The target is a polymerase nucleotidyl transferase domain-containing protein from an unclassified Spirochaetota bacterium, or possibly one domain of it.

Target sequence: MNKPPSGRFVLRLPVKLHDALRRRASVLDLSLNQLCLRALSEYLGAGRPTAGEPGPLWLPAARRALGGELLGAVLFGSEARDEARTGSDIDLLLVAGPSVPLTRRLYALWDEKLGEDRHSPHFVHLPSSTAEAGSLWLEAAVDGTVLYDREGRVGRFLGRLRRAIAAGRLTRKTAYGHPYWVKSEGGPAHDQ

The starting binder was a 90-residue miniprotein: MEEKVSLEEALERFLLALKGFFDLLRGFLNFLERVEESEEKGGSGGESEEEEKKAMKQFEEYEKDIEEAYEVLVETFEEFIEALEEEEKQ

In silico complex, binder last:
Amino acid sequence: MNKPPSGRFVLRLPVKLHDALRRRASVLDLSLNQLCLRALSEYLGAGRPTAGEPGPLWLPAARRALGGELLGAVLFGSEARDEARTGSDIDLLLVAGPSVPLTRRLYALWDEKLGEDRHSPHFVHLPSSTAEAGSLWLEAAVDGTVLYDREGRVGRFLGRLRRAIAAGRLTRKTAYGHPYWVKSEGGPAHDQ
Amino acid sequence: MEEKVSLEEALERFLLALKGFFDLLRGFLNFLERVEESEEKGGSGGESEEEEKKAMKQFEEYEKDIEEAYEVLVETFEEFIEALEEEEKQ
Repeated sequence: MNKPPSGRFVLRLPVKLHDALRRRASVLDLSLNQLCLRALSEYLGAGRPTAGEPGPLWLPAARRALGGELLGAVLFGSEARDEARTGSDIDLLLVAGPSVPLTRRLYALWDEKLGEDRHSPHFVHLPSSTAEAGSLWLEAAVDGTVLYDREGRVGRFLGRLRRAIAAGRLTRKTAYGHPYWVKSEGGPAHDQ
Repeated sequence: MEEKVSLEEALERFLLALKGFFDLLRGFLNFLERVEESEEKGGSGGESEEEEKKAMKQFEEYEKDIEEAYEVLVETFEEFIEALEEEEKQ
């Protein structure tokens, strides 16, 4: 007999985070439960398709190109930043299994389903480490929303990138009007 | 050093740490749903020991990731508060 989930589960929080959430909830005149529900619902609504709806327009194109090798999809760029205007592209990072060659054939297969649409695919592999992540992955870490994650690997990798960026291990800089990313060295300079 | 972060940069790092923390919680909830769905479809005790070990390992990995995300969140919040206080001095 299949029953729906109860809606209750236990989440252990570090004490400092628990206190911060309580203070934030008080400022917003919400209970702790209401604050957490708002936060979780907001993220789940942005990244989880509703049961019974037709699938997203990009999914058939992604399946055409990658089939069972589609590991994940991440929305990034202006649409992810809520800065999109009429006619803006919908940028998607399409994560392919490591054995899939990243060639123009993938884009041709994509175009059979969604050519001349606003969706702009970017086929990539999951990097083996955060040090190997290119600018597309770093942009996705800062602004992106995971739309599909077959085994949770994409989201966890993005989490590692986000922590590295937030901790200052990867820093955005600007040279000649163009942003770029540099890896920060650990420790003070006198700690050779 | 010139590596003292600006108020804007400190805020951006804090907000990214916050986004990362909530995205991890979302991933954890999705993982729990997948585990619950697997138990329902497999019937009572039809799953292999290997699937159970894999799920327990992933659960432990999520706990570690969340703890690390919490540490980064605290550090970025403290840095943001320092930057804000420094701005008020000037």

The target's site was largely helical, with Arg156, Arg162 and Arg163 beside a nonpolar patch of Val142, Ile165 and Ala166. Two binder helices lay against it. All structures and outcomes here were computed, and none has been checked by experiment. Mutations always refer to the binder, and each step was compared with the parent sequence, the best design up to then.

## Step 1: positions 9, 36 and 62

Tyrosine in place of Glu9, threonine in place of Glu36 and phenylalanine in place of Tyr62 gave a large predicted loss. The variant could not be placed reliably on the target. Both glutamates had made little or no contact, whereas Tyr62 had rested against the target's Arg156. Its hydroxyl may have mattered, but the mutations were not tested separately.

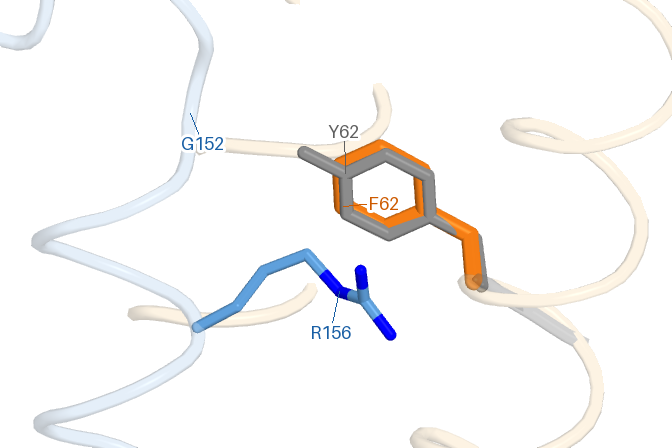
Phenylalanine (orange) in place of Tyr62 (gray), overlaid on the parent's pose, with the target's Gly152 and Arg156 in blue. Dashes in these pictures mark polar contacts in a single prediction; the text follows the consensus of the predictions, so the two can differ.

## Step 2: positions 23 and 37

Asparagine in place of Asp23, with alanine in place of Glu37, produced a predicted gain and became the parent sequence. Position 23 gave up its salt bridge to the target's Arg162, while position 37 stayed off the interface. The binder shifted, and its Lys19 added a hydrogen bond to the backbone of the target's Val142. The new seating may have outweighed the lost charge pair.

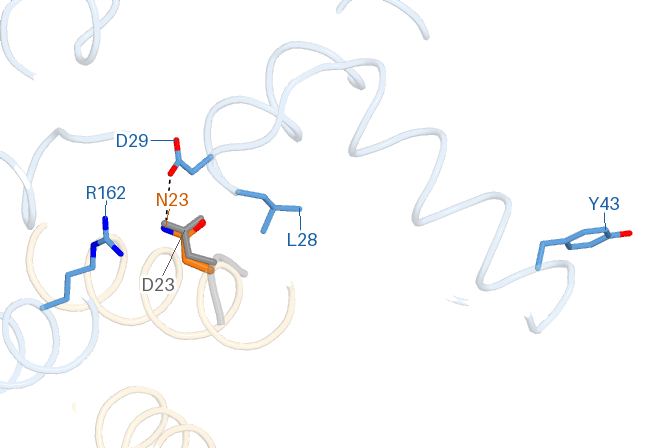
Asparagine in place of Asp23, with the target's Leu28, Asp29, Tyr43 and Arg162.

## Step 3: positions 9 and 30

Glutamine in place of both Glu9 and Asn30 left the prediction essentially unchanged, and the parent stayed. Although the binder moved, position 9 still only grazed the target's Thr171, and position 30 had no stable partner.

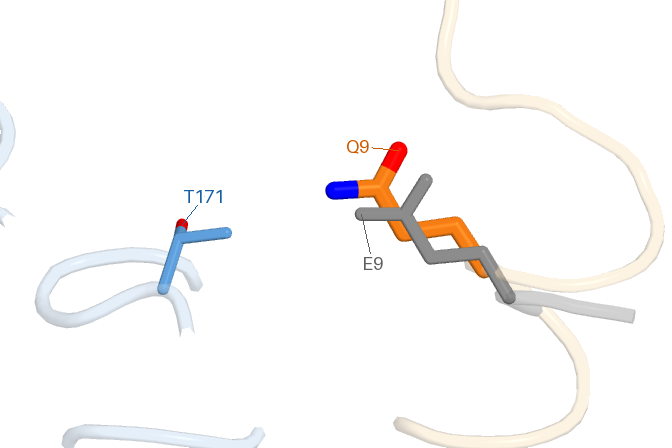
Glutamine in place of Glu9, near the target's Thr171.

## Step 4: positions 9, 16 and 36

Methionine in place of Glu9, isoleucine in place of Leu16 and arginine in place of Glu36 made no appreciable predicted difference, so none was kept. Leu16 had lain against the target's Val142, Arg162 and Ile165; isoleucine retained only Arg162. The binder's Lys19 now also leaned on that arginine, perhaps compensating. Positions 9 and 36 remained peripheral.

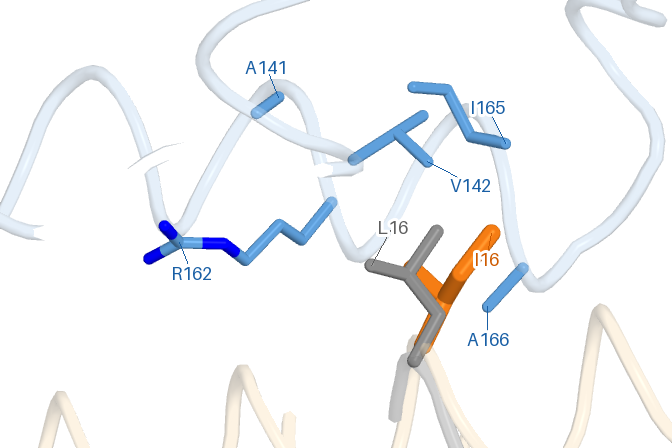
Isoleucine in place of Leu16, among the target's Val142, Arg162 and Ile165.

## Step 5: positions 17 and 62

A large predicted loss followed from asparagine in place of Ala17 and leucine in place of Tyr62. No dependable binding position emerged. Ala17 had skimmed the target's Ala166, an unpromising neighbour for an amide, and leucine lacked the ring that Tyr62 had offered the target's Arg156. Either could have been responsible.

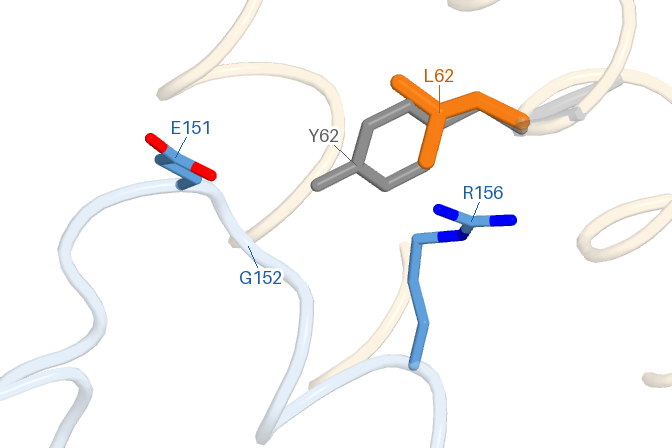
Leucine in place of Tyr62, overlaid on the parent's pose by the target's Glu151, Gly152 and Arg156.

## Step 6: positions 13, 19 and 61

Leucine in place of Arg13, arginine in place of Lys19 and aspartate in place of Glu61 brought a steep predicted loss. The binder's placement became uncertain. In the parent, Arg13 had covered the target's Ala166, Lys19 had hydrogen-bonded to the target backbone at Val142 and Gly144, and Glu61 had paired with the target's Arg156. The swaps at 19 and 61 preserved charge but altered reach, which may matter for such directional bonds.

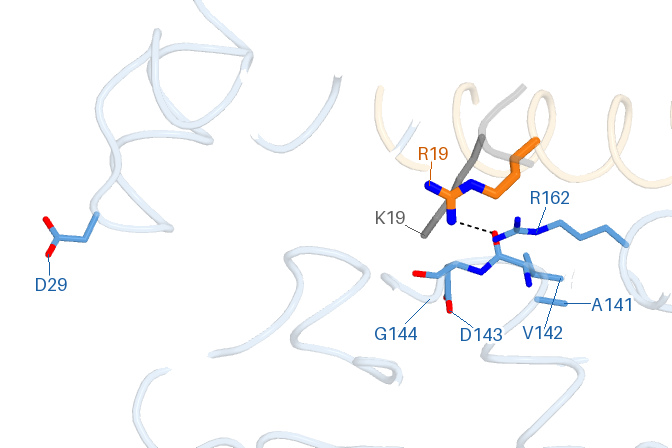
Arginine in place of Lys19, with the target's Val142, Gly144 and Arg162.

## Step 7: positions 16 and 20

With isoleucine in place of Leu16 and aspartate in place of Gly20, the predicted loss was large. Ile16 traded the target's Ile165 for Ala166. Where glycine had only brushed the target's Arg162, Asp20 formed salt bridges with Arg162 and Arg163. But the binder shifted, pulling its Tyr62 off Arg156 and its Val72 off Arg163. Since isoleucine was tolerated in step 4, the aspartate was the likelier cause, perhaps by filling space needed for close approach.

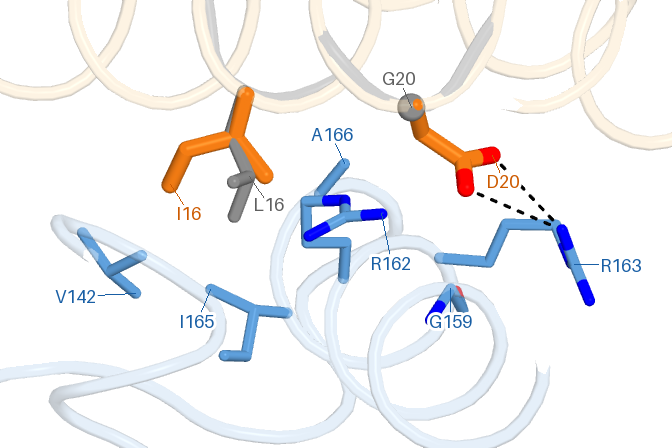
Isoleucine in place of Leu16 and aspartate in place of Gly20, with the parent overlaid on the new pose by the target's Val142, Arg162, Arg163 and Ala166.

## Step 8: positions 12, 58 and 72

Phenylalanine in place of Glu12, isoleucine in place of Gln58 and methionine in place of Val72 yielded a predicted gain, and all were carried forward. Glu12 had made no lasting contact, but Phe12 settled onto the target's Val142 and Ile165, while the binder's Leu16 left Val142. Met72 kept valine's contact with the target's Arg163 and extended to Ala166 and Ala167. Position 58 remained marginal. As the binder resettled, its Asp65 gained a backbone hydrogen bond with Arg163. Better coverage of nonpolar surface plausibly explained the gain, though no mutation could be credited alone.

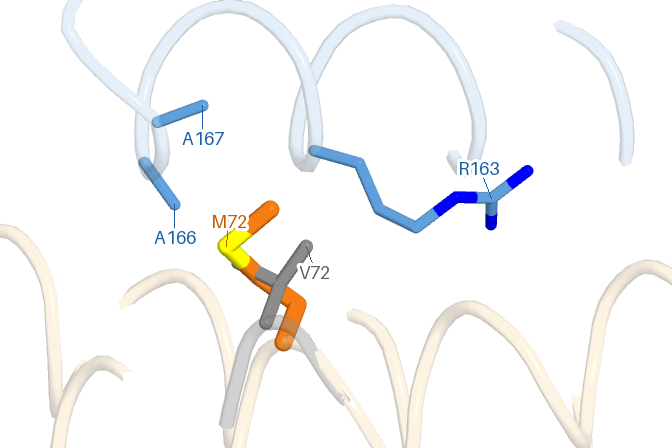
Methionine in place of Val72, with the target's Arg163, Ala166 and Ala167.

## Step 9: positions 13, 17 and 68

Valine in place of Arg13 and leucine in place of both Ala17 and Glu68 caused a large predicted loss. Val13 still met the target's Ala166, and Leu17 pressed against Arg163 and Ala166. Leu68 stayed on Arg163 but could not form glutamate's salt bridge. The binder moved: its Leu16 regained the target's Val142, but Phe12 left Ile165 and Asp65 lost its backbone hydrogen bond. Crowding at 17 or the missing charge could each have contributed.

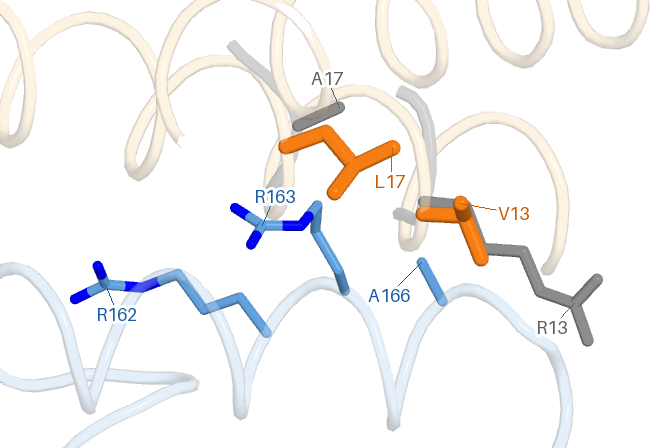
Valine in place of Arg13 and leucine in place of Ala17, with the parent overlaid on the new pose by the target's Arg162, Arg163 and Ala166.

## Step 10: positions 12, 17 and 62

Valine in place of Phe12, glycine in place of Ala17 and leucine in place of Tyr62 also led to a heavy predicted loss. The model found no convincing arrangement. The rings that had covered the target's Val142, Ile165 and Arg156 were gone, and glycine may have loosened the first helix.

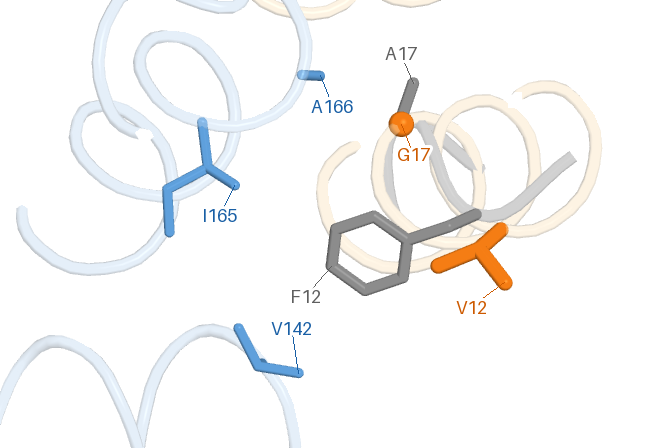
Valine in place of Phe12 and glycine in place of Ala17, overlaid on the parent's pose by the target's Val142, Ile165 and Ala166.

## Step 11: positions 23 and 34

Aspartate in place of Asn23 and glutamine in place of Arg34 were neutral in the prediction and were not adopted. The salt bridge to the target's Arg162 returned and the binder's Lys19 lost its bond to Val142, reversing the exchange of step 2. Gln34 hydrogen-bonded to the target backbone at Asp149, whereas arginine had used Arg150. These looked like roughly even trades.

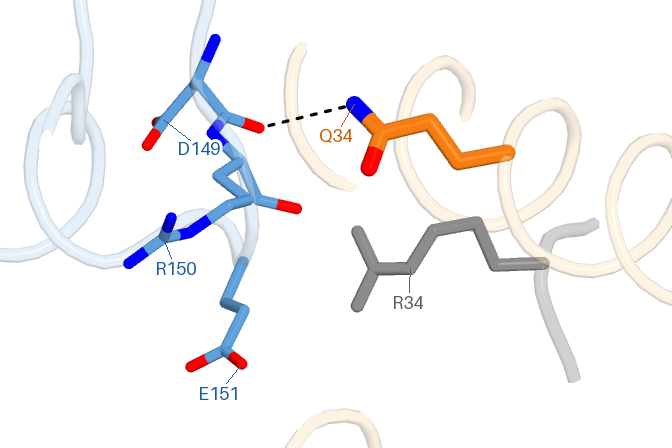
Glutamine in place of Arg34, beside the target's Asp149, Arg150 and Glu151.

## Step 12: positions 34, 54 and 69

Tryptophan in place of Arg34, valine in place of Lys54 and aspartate in place of Ala69 amounted to a predicted loss. Gone were Arg34's hydrogen bond to the target's Arg150 backbone and Lys54's salt bridge to its Glu151. Asp69 paired with the target's Arg163, which alanine had scarcely reached, but the binder's Met72 lost that arginine and Leu24 lost Arg156. The new charge pair apparently could not cover these costs.

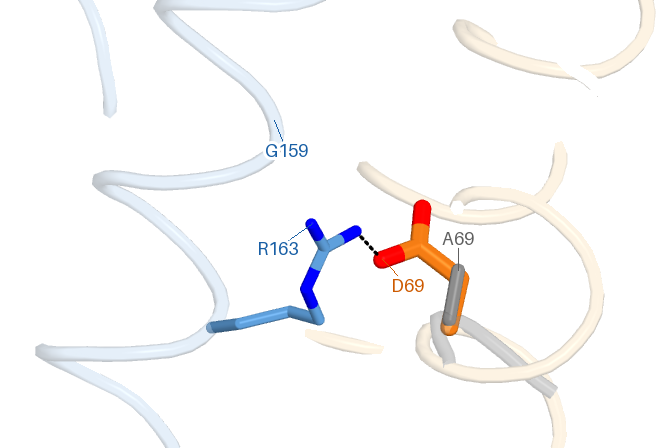
Aspartate in place of Ala69, near the target's Gly159 and Arg163.

## Step 13: positions 17 and 68

The predicted loss was large for tryptophan in place of Ala17 with asparagine in place of Glu68. The complex had no well-defined geometry. Tryptophan may have been too bulky beside the target's Ala166, and neutral asparagine could not reproduce Glu68's salt bridge to the target's Arg163.

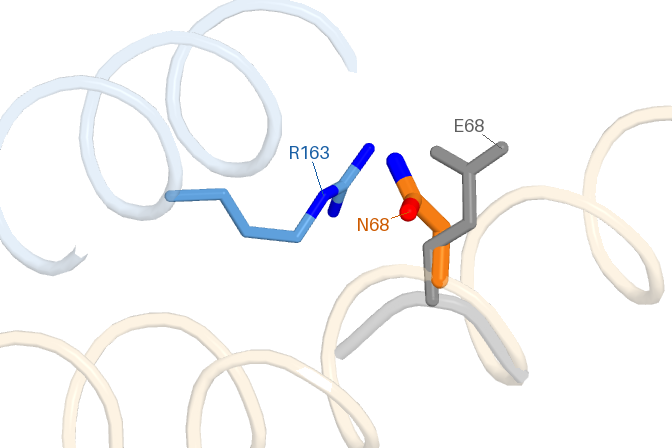
Asparagine in place of Glu68, overlaid on the parent's pose by the target's Arg163.

## Step 14: positions 12, 19 and 68

Methionine in place of Phe12, proline in place of Lys19 and leucine in place of Glu68 resulted in a severe predicted loss. Again the binder could not be positioned with confidence. Proline lacked the amine that had bonded to the target backbone and probably distorted the helix. The ring on the target's Val142 and the charge facing its Arg163 were removed too.

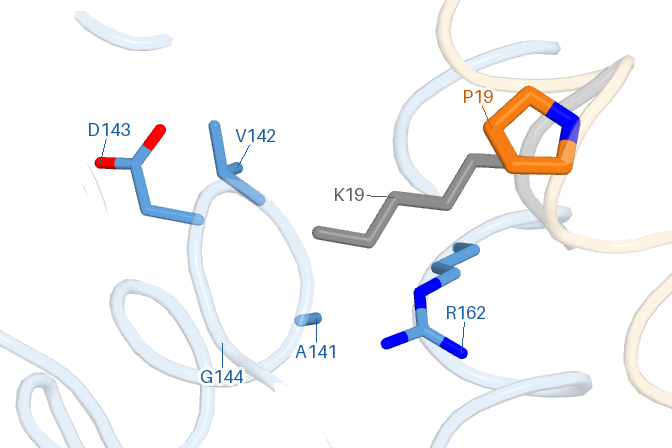
Proline in place of Lys19, overlaid on the parent's pose by the target's Val142, Gly144 and Arg162.

## Step 15: positions 12 and 69

Tyrosine in place of Phe12 and glutamine in place of Ala69 came out as a predicted loss. Tyr12 made only glancing contact with the target's Val142 and Ile165, perhaps because its hydroxyl suited that patch poorly. Gln69 hydrogen-bonded to the target's Arg163, but the binder shifted and its Asp65 lost the backbone bond there. Fresh contacts from the binder's Arg34 and Asp65 did not make up the difference.

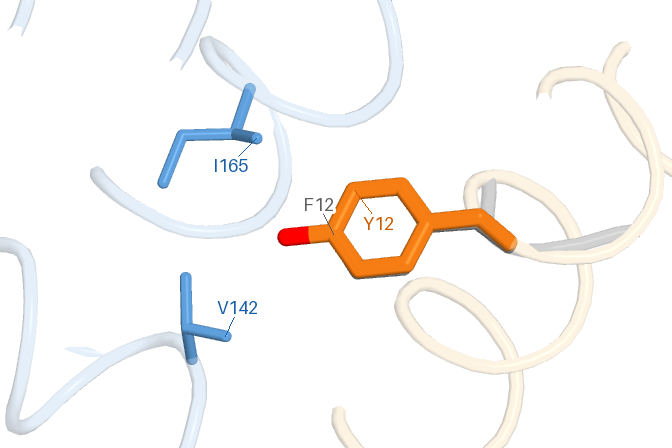
Tyrosine in place of Phe12, with the parent overlaid on the new pose by the target's Val142 and Ile165.

## Step 16: positions 12 and 72

Leucine in place of Phe12 and isoleucine in place of Met72 gave a large predicted loss. Leu12 had no steady hold on the target, and Ile72 kept the target's Arg163 and Ala166 but missed Ala167. Although the binder's Leu16 recovered Val142, its Leu24 left Arg156 and Asp65 lost its backbone bond. Both replacements seemed too short.

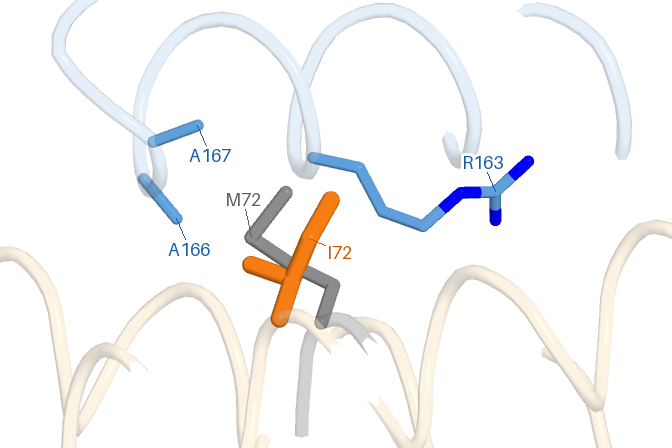
Isoleucine in place of Met72, with the target's Arg163, Ala166 and Ala167.

## What the target wants

The best design came from step 8 and carried Phe12, Asn23, Ala37, Ile58 and Met72. It was a large predicted gain over the start, with a confidently modelled interface.

Final sequence: MEEKVSLEEALFRFLLALKGFFNLLRGFLNFLERVEASEEKGGSGGESEEEEKKAMKIFEEYEKDIEEAYEMLVETFEEFIEALEEEEKQ

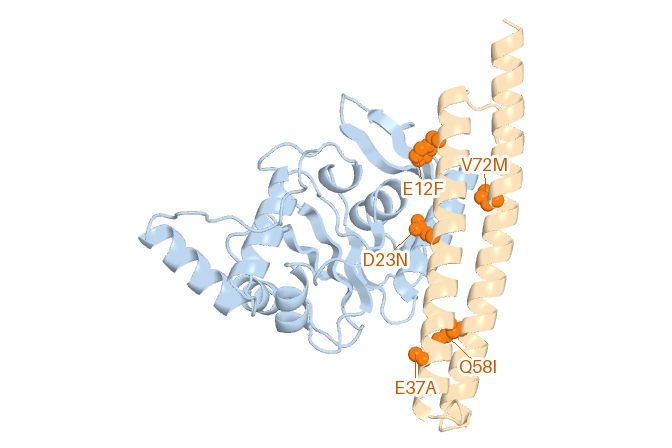
The final complex, with the target pale blue, the binder pale orange and side chains that differ from the start as orange spheres.

The predictions favor nonpolar side chains with enough reach: phenylalanine at binder position 12 for the target's Val142 and Ile165, supported by Leu16, and methionine at 72 for Arg163, Ala166 and Ala167. The binder's Arg13 and Thr76 also covered Ala166.

For the target's arginines, they favor packing combined with acids: the binder's Leu24, Tyr62 and Glu61 at Arg156, and Asp65 and Glu68 at Arg163. Hydrogen-bond donors at binder positions 19 and 34 held the target backbone, and Lys54 paired with the target's Glu151.

The predictions argue against replacing the binder's Phe12, Ala17, Lys19, Tyr62 or Glu68, or enlarging Gly20 or Ala69, although these were only ever changed in combination. Extra salt bridges brought no predicted gain when existing contacts were lost with them.